# Mutations in a minibinder against UPF0102 protein HP_0823

The binder covers a surface of UPF0102 protein HP_0823 that runs from a helical stretch of hydrophobic and basic residues, across a strand, to the C-terminal loop. It is a 66-residue minibinder that meets this surface with helices 2 and 3. All structures and changes in binding here are computed, not measured.

Target sequence: MRFLNNKHREKGLKAEEEACGFLKSLGFEMVERNFFSQFGEIDIIALKKGVLHFIEVKSGENFDPIYAITPSKLKKMIKTIRCYLSQKDPNSDFCIDALIVKNGKFELLENITF

Starting binder sequence: PLSLDEAFEKIVDLAENGFDPDLFWSYLAQFRAAGREVKKNGTGAEVDRAMQYYLRILDIFEEHLQ

Folding the sequences together gives this model.
């Protein structure tokens, strides 16, 4: 029985497509989605005004920016980001964002670290 | 203005010697400004150090502000 897996996968694909549309409406160029390393994954990599945004998509509401991404997840993201940048340009300007999704509405919390 | 290391040291001092939320947020803002300069002008190793500092700052925040 795979009903839960199918619903989860379908919901994830829809949410990802909607997130990309939202980001494009804000002026982002989509660079890559679901980048994986041995340490973890990055949901969305996008470019805006010369800055690479490494974006974690989260469901929920009322996030304090400092807690938008848990320390455990952030540690994995940082290692994965270093893998990505080592392959491209280690000196790229970048930031880490959280994209909050609730009921089909999006809020981008930009630059949640620095 | 404080350097990355100096801002981090101030935040650690707060955690150890009497946590003041207003000072924490003030030093965090200075840390973030210094971190942006390191991202722009620093090496990959310097950026990694800034990110490791940030993870420790998150631990301090969780411990004192939840």
């Amino acid at each position: 029985m795979r009903f839960l897996n199918n619903k989860h996968r379908e919901k994830g694909l829809k949410a990802e497509e909607e997130a990309c549309g939202f980001l494009k409406s804000l002026g982002f160029e989509m660079v890559e989605r679901n980048f994986f390393s041995q340490f973890g994954e990055i949901d969305i990599i996008a470019l805006k005004k010369g800055v690479l945004h490494f974006i974690e998509v989260k469901s929920g509401e009322n996030f304090d920016p400092i807690y938008a991404i848990t320390p455990s997840k952030l540690k994995k993201m940082i290692k994965t980001i270093r893998c990505y940048l080592s392959q491209k340009d280690p000196n790229s300007d970048f930031c880490i964002d959280a994209l909050i999704v609730k009921n089909g509405k999006f809020e981008l919390l930009e630059n949640i670290t620095f | 203005p404080l350097s990355l290391d100096e801002a981090f040291e101030k935040i650690v001092d707060l955690a150890e010697n009497g946590f003041d939320p207003d000072l924490f947020w003030s030093y965090l803002a200075q840390f973030r400004a210094a971190g942006r300069e390191v991202k722009k002008n620093g090496t990959g190793a310097e950026v990694d150090r800034a990110m490791q500092y940030y993870l420790r700052i998150l631990d301090i925040f969780e411990e004192h502000l939840q």

Each mutant is built on and compared with the parent sequence, meaning the best binder so far.

## L55E

L55E leaves predicted affinity about unchanged. On helix 3, leucine rests against target K75 and I78. Glutamate keeps the I78 contact and forms salt bridges with target K79 and R82, which may only offset the lost hydrophobic packing. L55 stays.

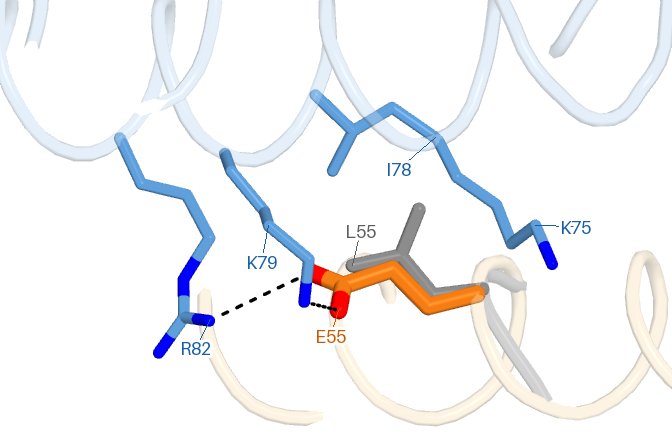
L55E beside target K75, I78, K79 and R82, with the old side chain gray, the new one orange and target residues blue. The close-ups each come from a single predicted structure, whose polar contacts are dashed; some don't hold up in repeat predictions, and the text doesn't count them.

## F61M

The F61M mutant is predicted to bind far more tightly than the parent sequence. Phenylalanine on helix 3 lies against target I66 and Y67, whereas methionine only grazes target I66 and P71. Binder G44 gains a backbone hydrogen bond to target N91, and binder Y54 leaves target L74, but both shifts also accompany L55E. The contacts do not explain the gain. F61M is carried forward.

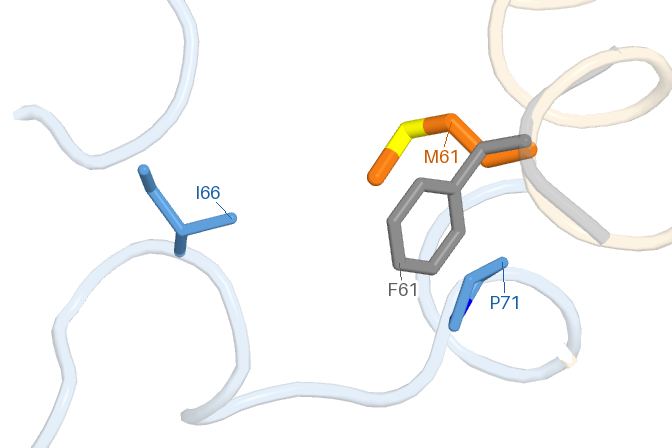
F61M near target I66 and P71.

## Y54R

Carrying Y54R, the binder is expected to bind far worse. Tyrosine on helix 3 spans target I78, T113 and F114, and a charged chain is probably a poor substitute for its ring on this largely nonpolar patch. The mutant cannot be placed reliably, so its contacts are unknown. Y54 stays.

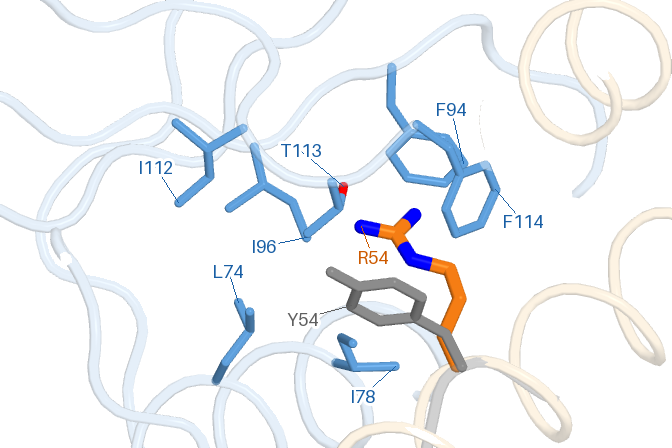
Y54R overlaid on the parent pose, near target L74, I78, F94, T113 and F114.

## R32Q/Q52D

R32Q/Q52D appears beneficial to modelled binding. On helix 2, Q32 preserves arginine's hydrogen bond to the target T113 backbone and its packing against T113 and F114. On helix 3, D52 turns a simple contact with target R82 into a salt bridge, while binder D48 gains a backbone hydrogen bond to that arginine. The charge pairing plausibly helps, but neither mutation is tested alone. Both join the parent sequence.

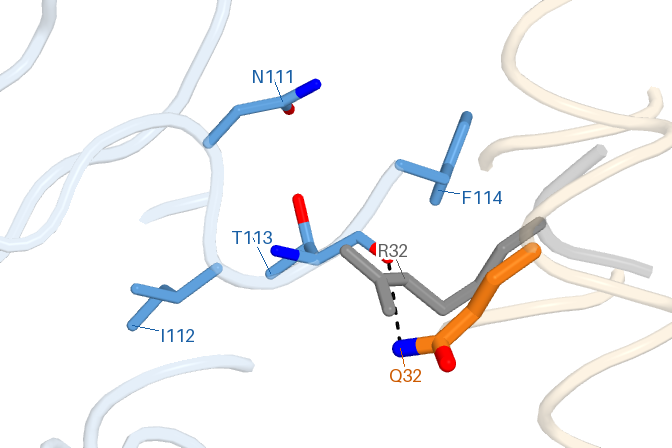
R32Q beside target N111, I112, T113 and F114.

## D52E

Once D52E is introduced, predicted binding weakens. Glutamate still pairs with target R82, but binder D48 loses its backbone hydrogen bond there, even as binder V47 regains target F94. The extra methylene may hold the arginine in a less favorable position. D52 stays.

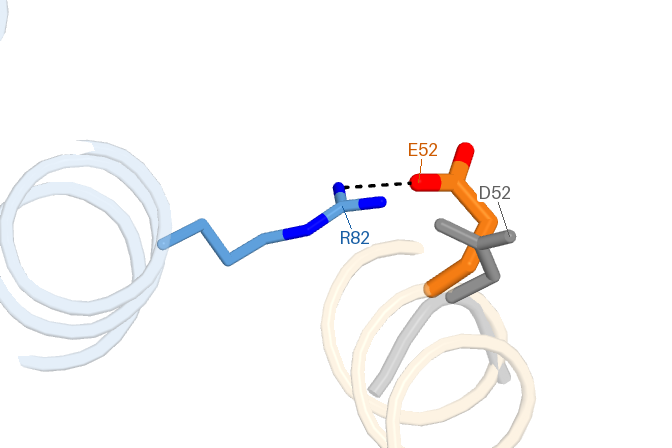
D52E beside target R82.

## A50E

A50E sharply decreases predicted affinity. Alanine on helix 3 sits against target F114, while glutamate finds no lasting partner. Binder K39 also loses its hydrogen bond to the F114 backbone, and binder Q32 its packing against target T113. A larger, charged group seems to unsettle the target's terminal loop. A50 stays.

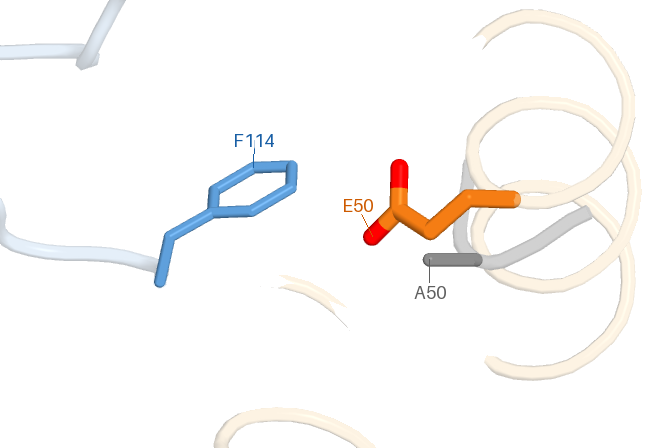
A50E near target F114.

## M51Y

The M51Y mutant is computed to bind more tightly than the parent sequence. Methionine on helix 3 touches target I78, R82 and F94. Tyrosine contacts target I78, F94 and F114 and hydrogen-bonds to T113. Its ring may suit this hydrophobic cluster well enough to outweigh losses elsewhere, including the salt bridge from binder D48 to target R82. M51Y is carried forward.

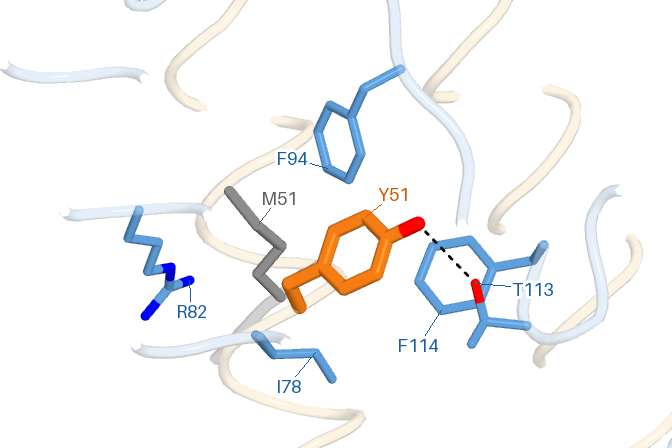
M51Y among target I78, R82, F94, T113 and F114.

## R36T

With R36T, the binder is expected to bind much like the parent sequence. Arginine on helix 2 leans on target F114, which the shorter threonine hardly reaches, suggesting that this contact contributes little. R36 stays.

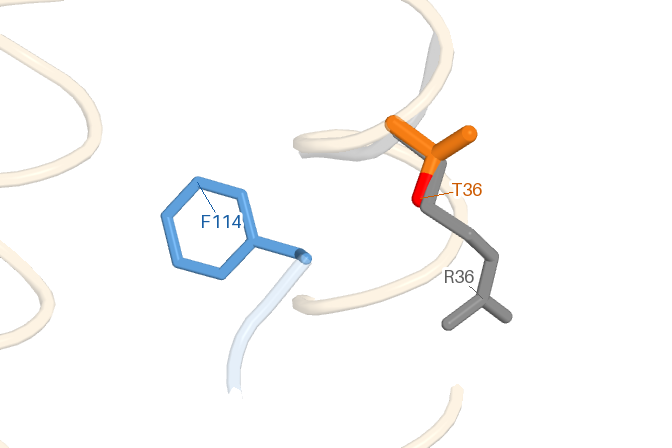
R36T near target F114.

## A50K

A50K appears highly detrimental to modelled binding. Lysine keeps alanine's contact with target F114 and adds a hydrogen bond to its backbone. However, binder K39 loses its hold on F114, and binder Q32 loses its hydrogen bond to target T113. As with glutamate, a long charged side chain here seems to disrupt helix 2's grip. A50 stays.

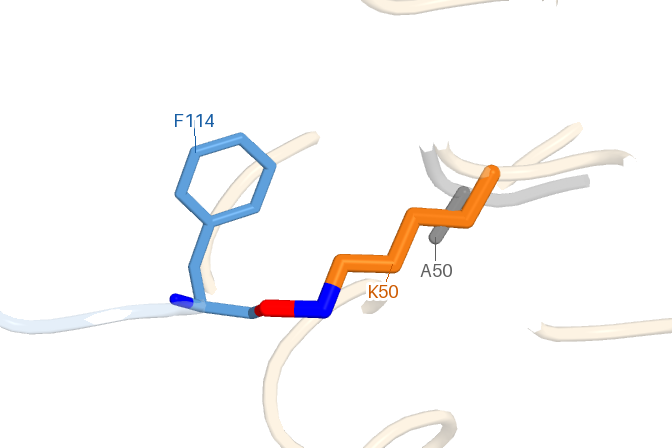
A50K beside target F114.

## V47M

With V47M in place, predicted binding is neither clearly tighter nor weaker. Valine on helix 3 has no consistent partner in the parent sequence, while methionine reaches target F114. Other contacts trade off, perhaps cancelling out: binder K39 gains a hydrogen bond to target N111, but binder Q32 leaves F114. V47 stays.

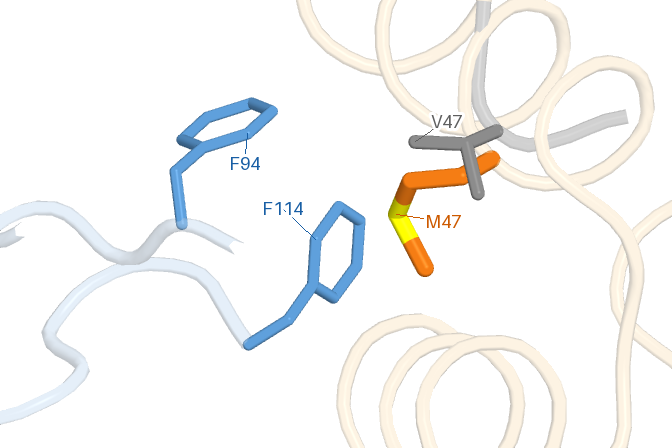
V47M near target F94 and F114.

## R36E

R36E has little effect on predicted affinity. Glutamate gives up arginine's packing against target F114 and only brushes that residue and target N111. Tolerance of a reversed charge again suggests a peripheral position. The parent sequence is unchanged.

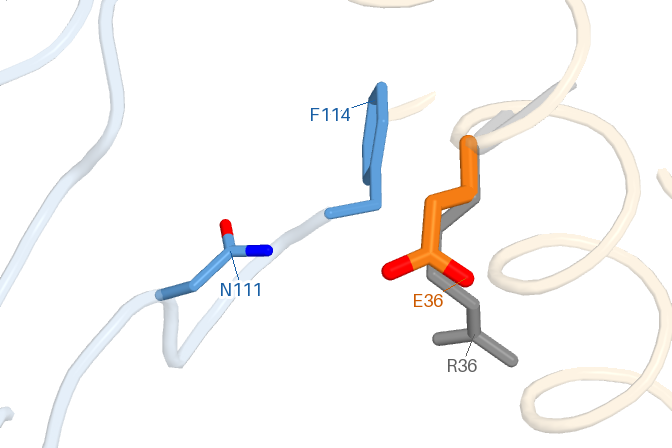
R36E near target N111 and F114.

## L58E

The L58E mutant is predicted to bind far more loosely than the parent sequence. Leucine on helix 3 nestles against target P71, L74 and K75. No dependable pose emerges for the mutant, though the cost of burying a carboxylate against proline and leucine is a plausible cause of the drop. L58 stays.

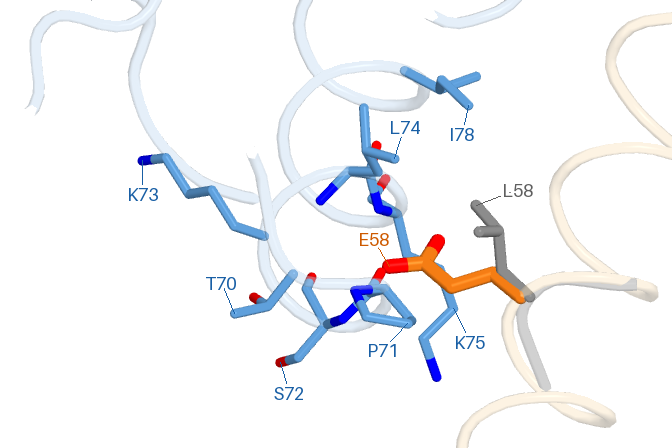
L58E overlaid on the parent pose, near target P71, L74, K75 and I78.

## Y51R

Carrying Y51R, the binder is expected to bind worse. Arginine still touches target F94 and F114 but loses target I78 and the hydrogen bond to T113. Binder K39 gains a salt bridge with target D93, apparently too little to repay placing a charge in a hydrophobic cluster. Y51 stays.

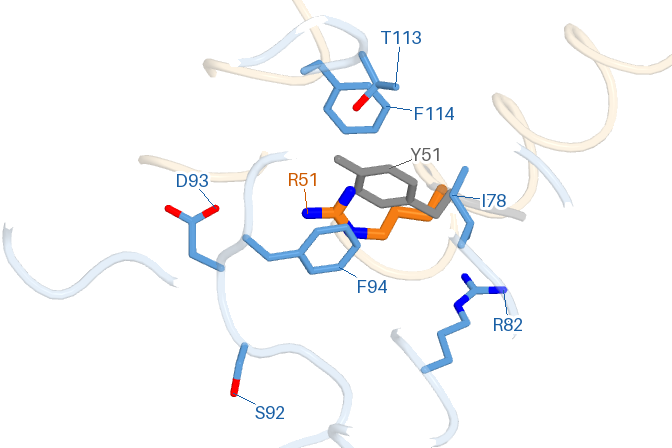
Y51R among target I78, D93, F94, T113 and F114.

## L58W

L58W appears very harmful to computed binding. Of leucine's partners, tryptophan retains only target P71. Nearby, binder M61 loses P71 and binder E62 loses target S72. The bulky ring probably fits poorly against the target helix, so hydrophobicity alone seems insufficient. L58 stays.

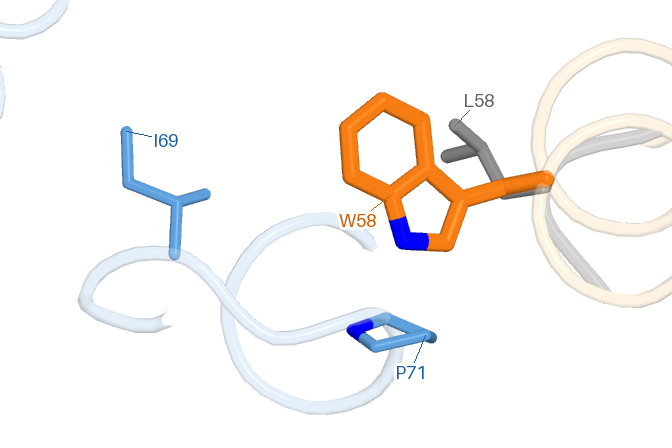
L58W near target I69 and P71.

## G35I/R36E

Once G35I/R36E is introduced, predicted binding becomes much weaker. On helix 2, I35 presses against target F114, which glycine only skims, while E36 largely gives up arginine's contact there. Binder F31 and K39 both lose F114. Since R36E alone is about neutral, crowding by isoleucine is the likelier cause, although G35I is not tested separately. Neither mutation is kept.

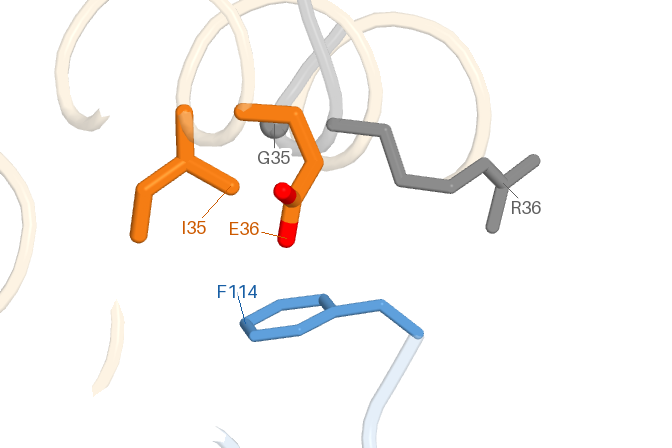
G35I/R36E beside target F114.

## Y51V

Y51V leaves predicted affinity roughly where it is. Valine touches target R82 in place of tyrosine's partners I78, F94, T113 and F114, and binder F31 also loses target F114. The contacts do not account for this tolerance, which suggests that neither the ring nor its hydrogen bond is essential. Y51 stays.

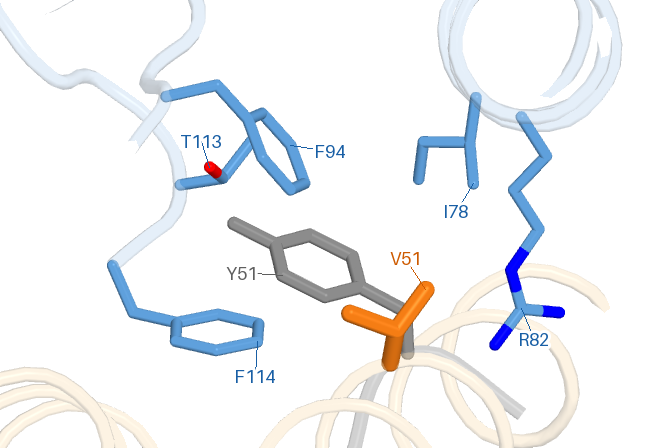
Y51V among target I78, R82, F94, T113 and F114.

## R32Q/M51Y/Q52D/F61M

The best design overall carries R32Q/M51Y/Q52D/F61M and is predicted to bind far better than the starting binder.

Final binder sequence: PLSLDEAFEKIVDLAENGFDPDLFWSYLAQFQAAGREVKKNGTGAEVDRAYDYYLRILDIMEEHLQ

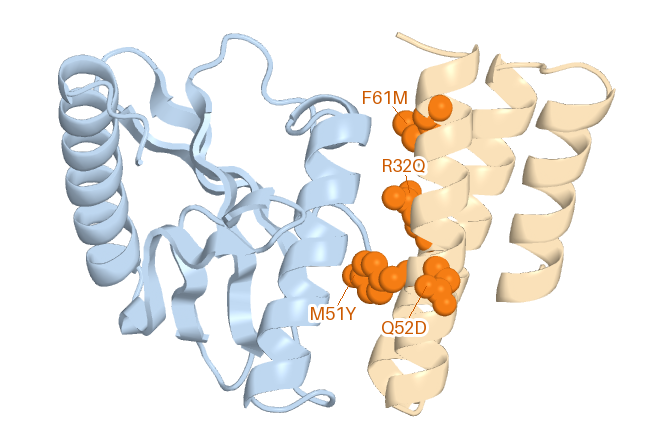
The final complex, with the target pale blue, the binder pale orange and side chains that differ from the start as orange spheres.

## What this target wants from a binder

The predictions favor a closely fitted, largely hydrophobic face on binder helix 3. Y54 spans target I78, T113 and F114, and L58 fits against target P71, L74 and K75. Methionine is strongly preferred to phenylalanine at binder position 61. Position 51 does best uncharged, with tyrosine ahead of methionine and arginine, and valine about level with tyrosine. At position 52, aspartate suits target R82 better than glutamate.

Around target F114, the predictions favor small binder residues, A50 and probably G35, leaving Q32 and K39 free to hydrogen-bond to the target backbone. Binder positions 36, 47 and 55 tolerate the substitutions tried. The changes to avoid are long charged side chains at 50, arginine at 51 or 54, an acid or a bulky ring at 58, and probably added bulk at 35.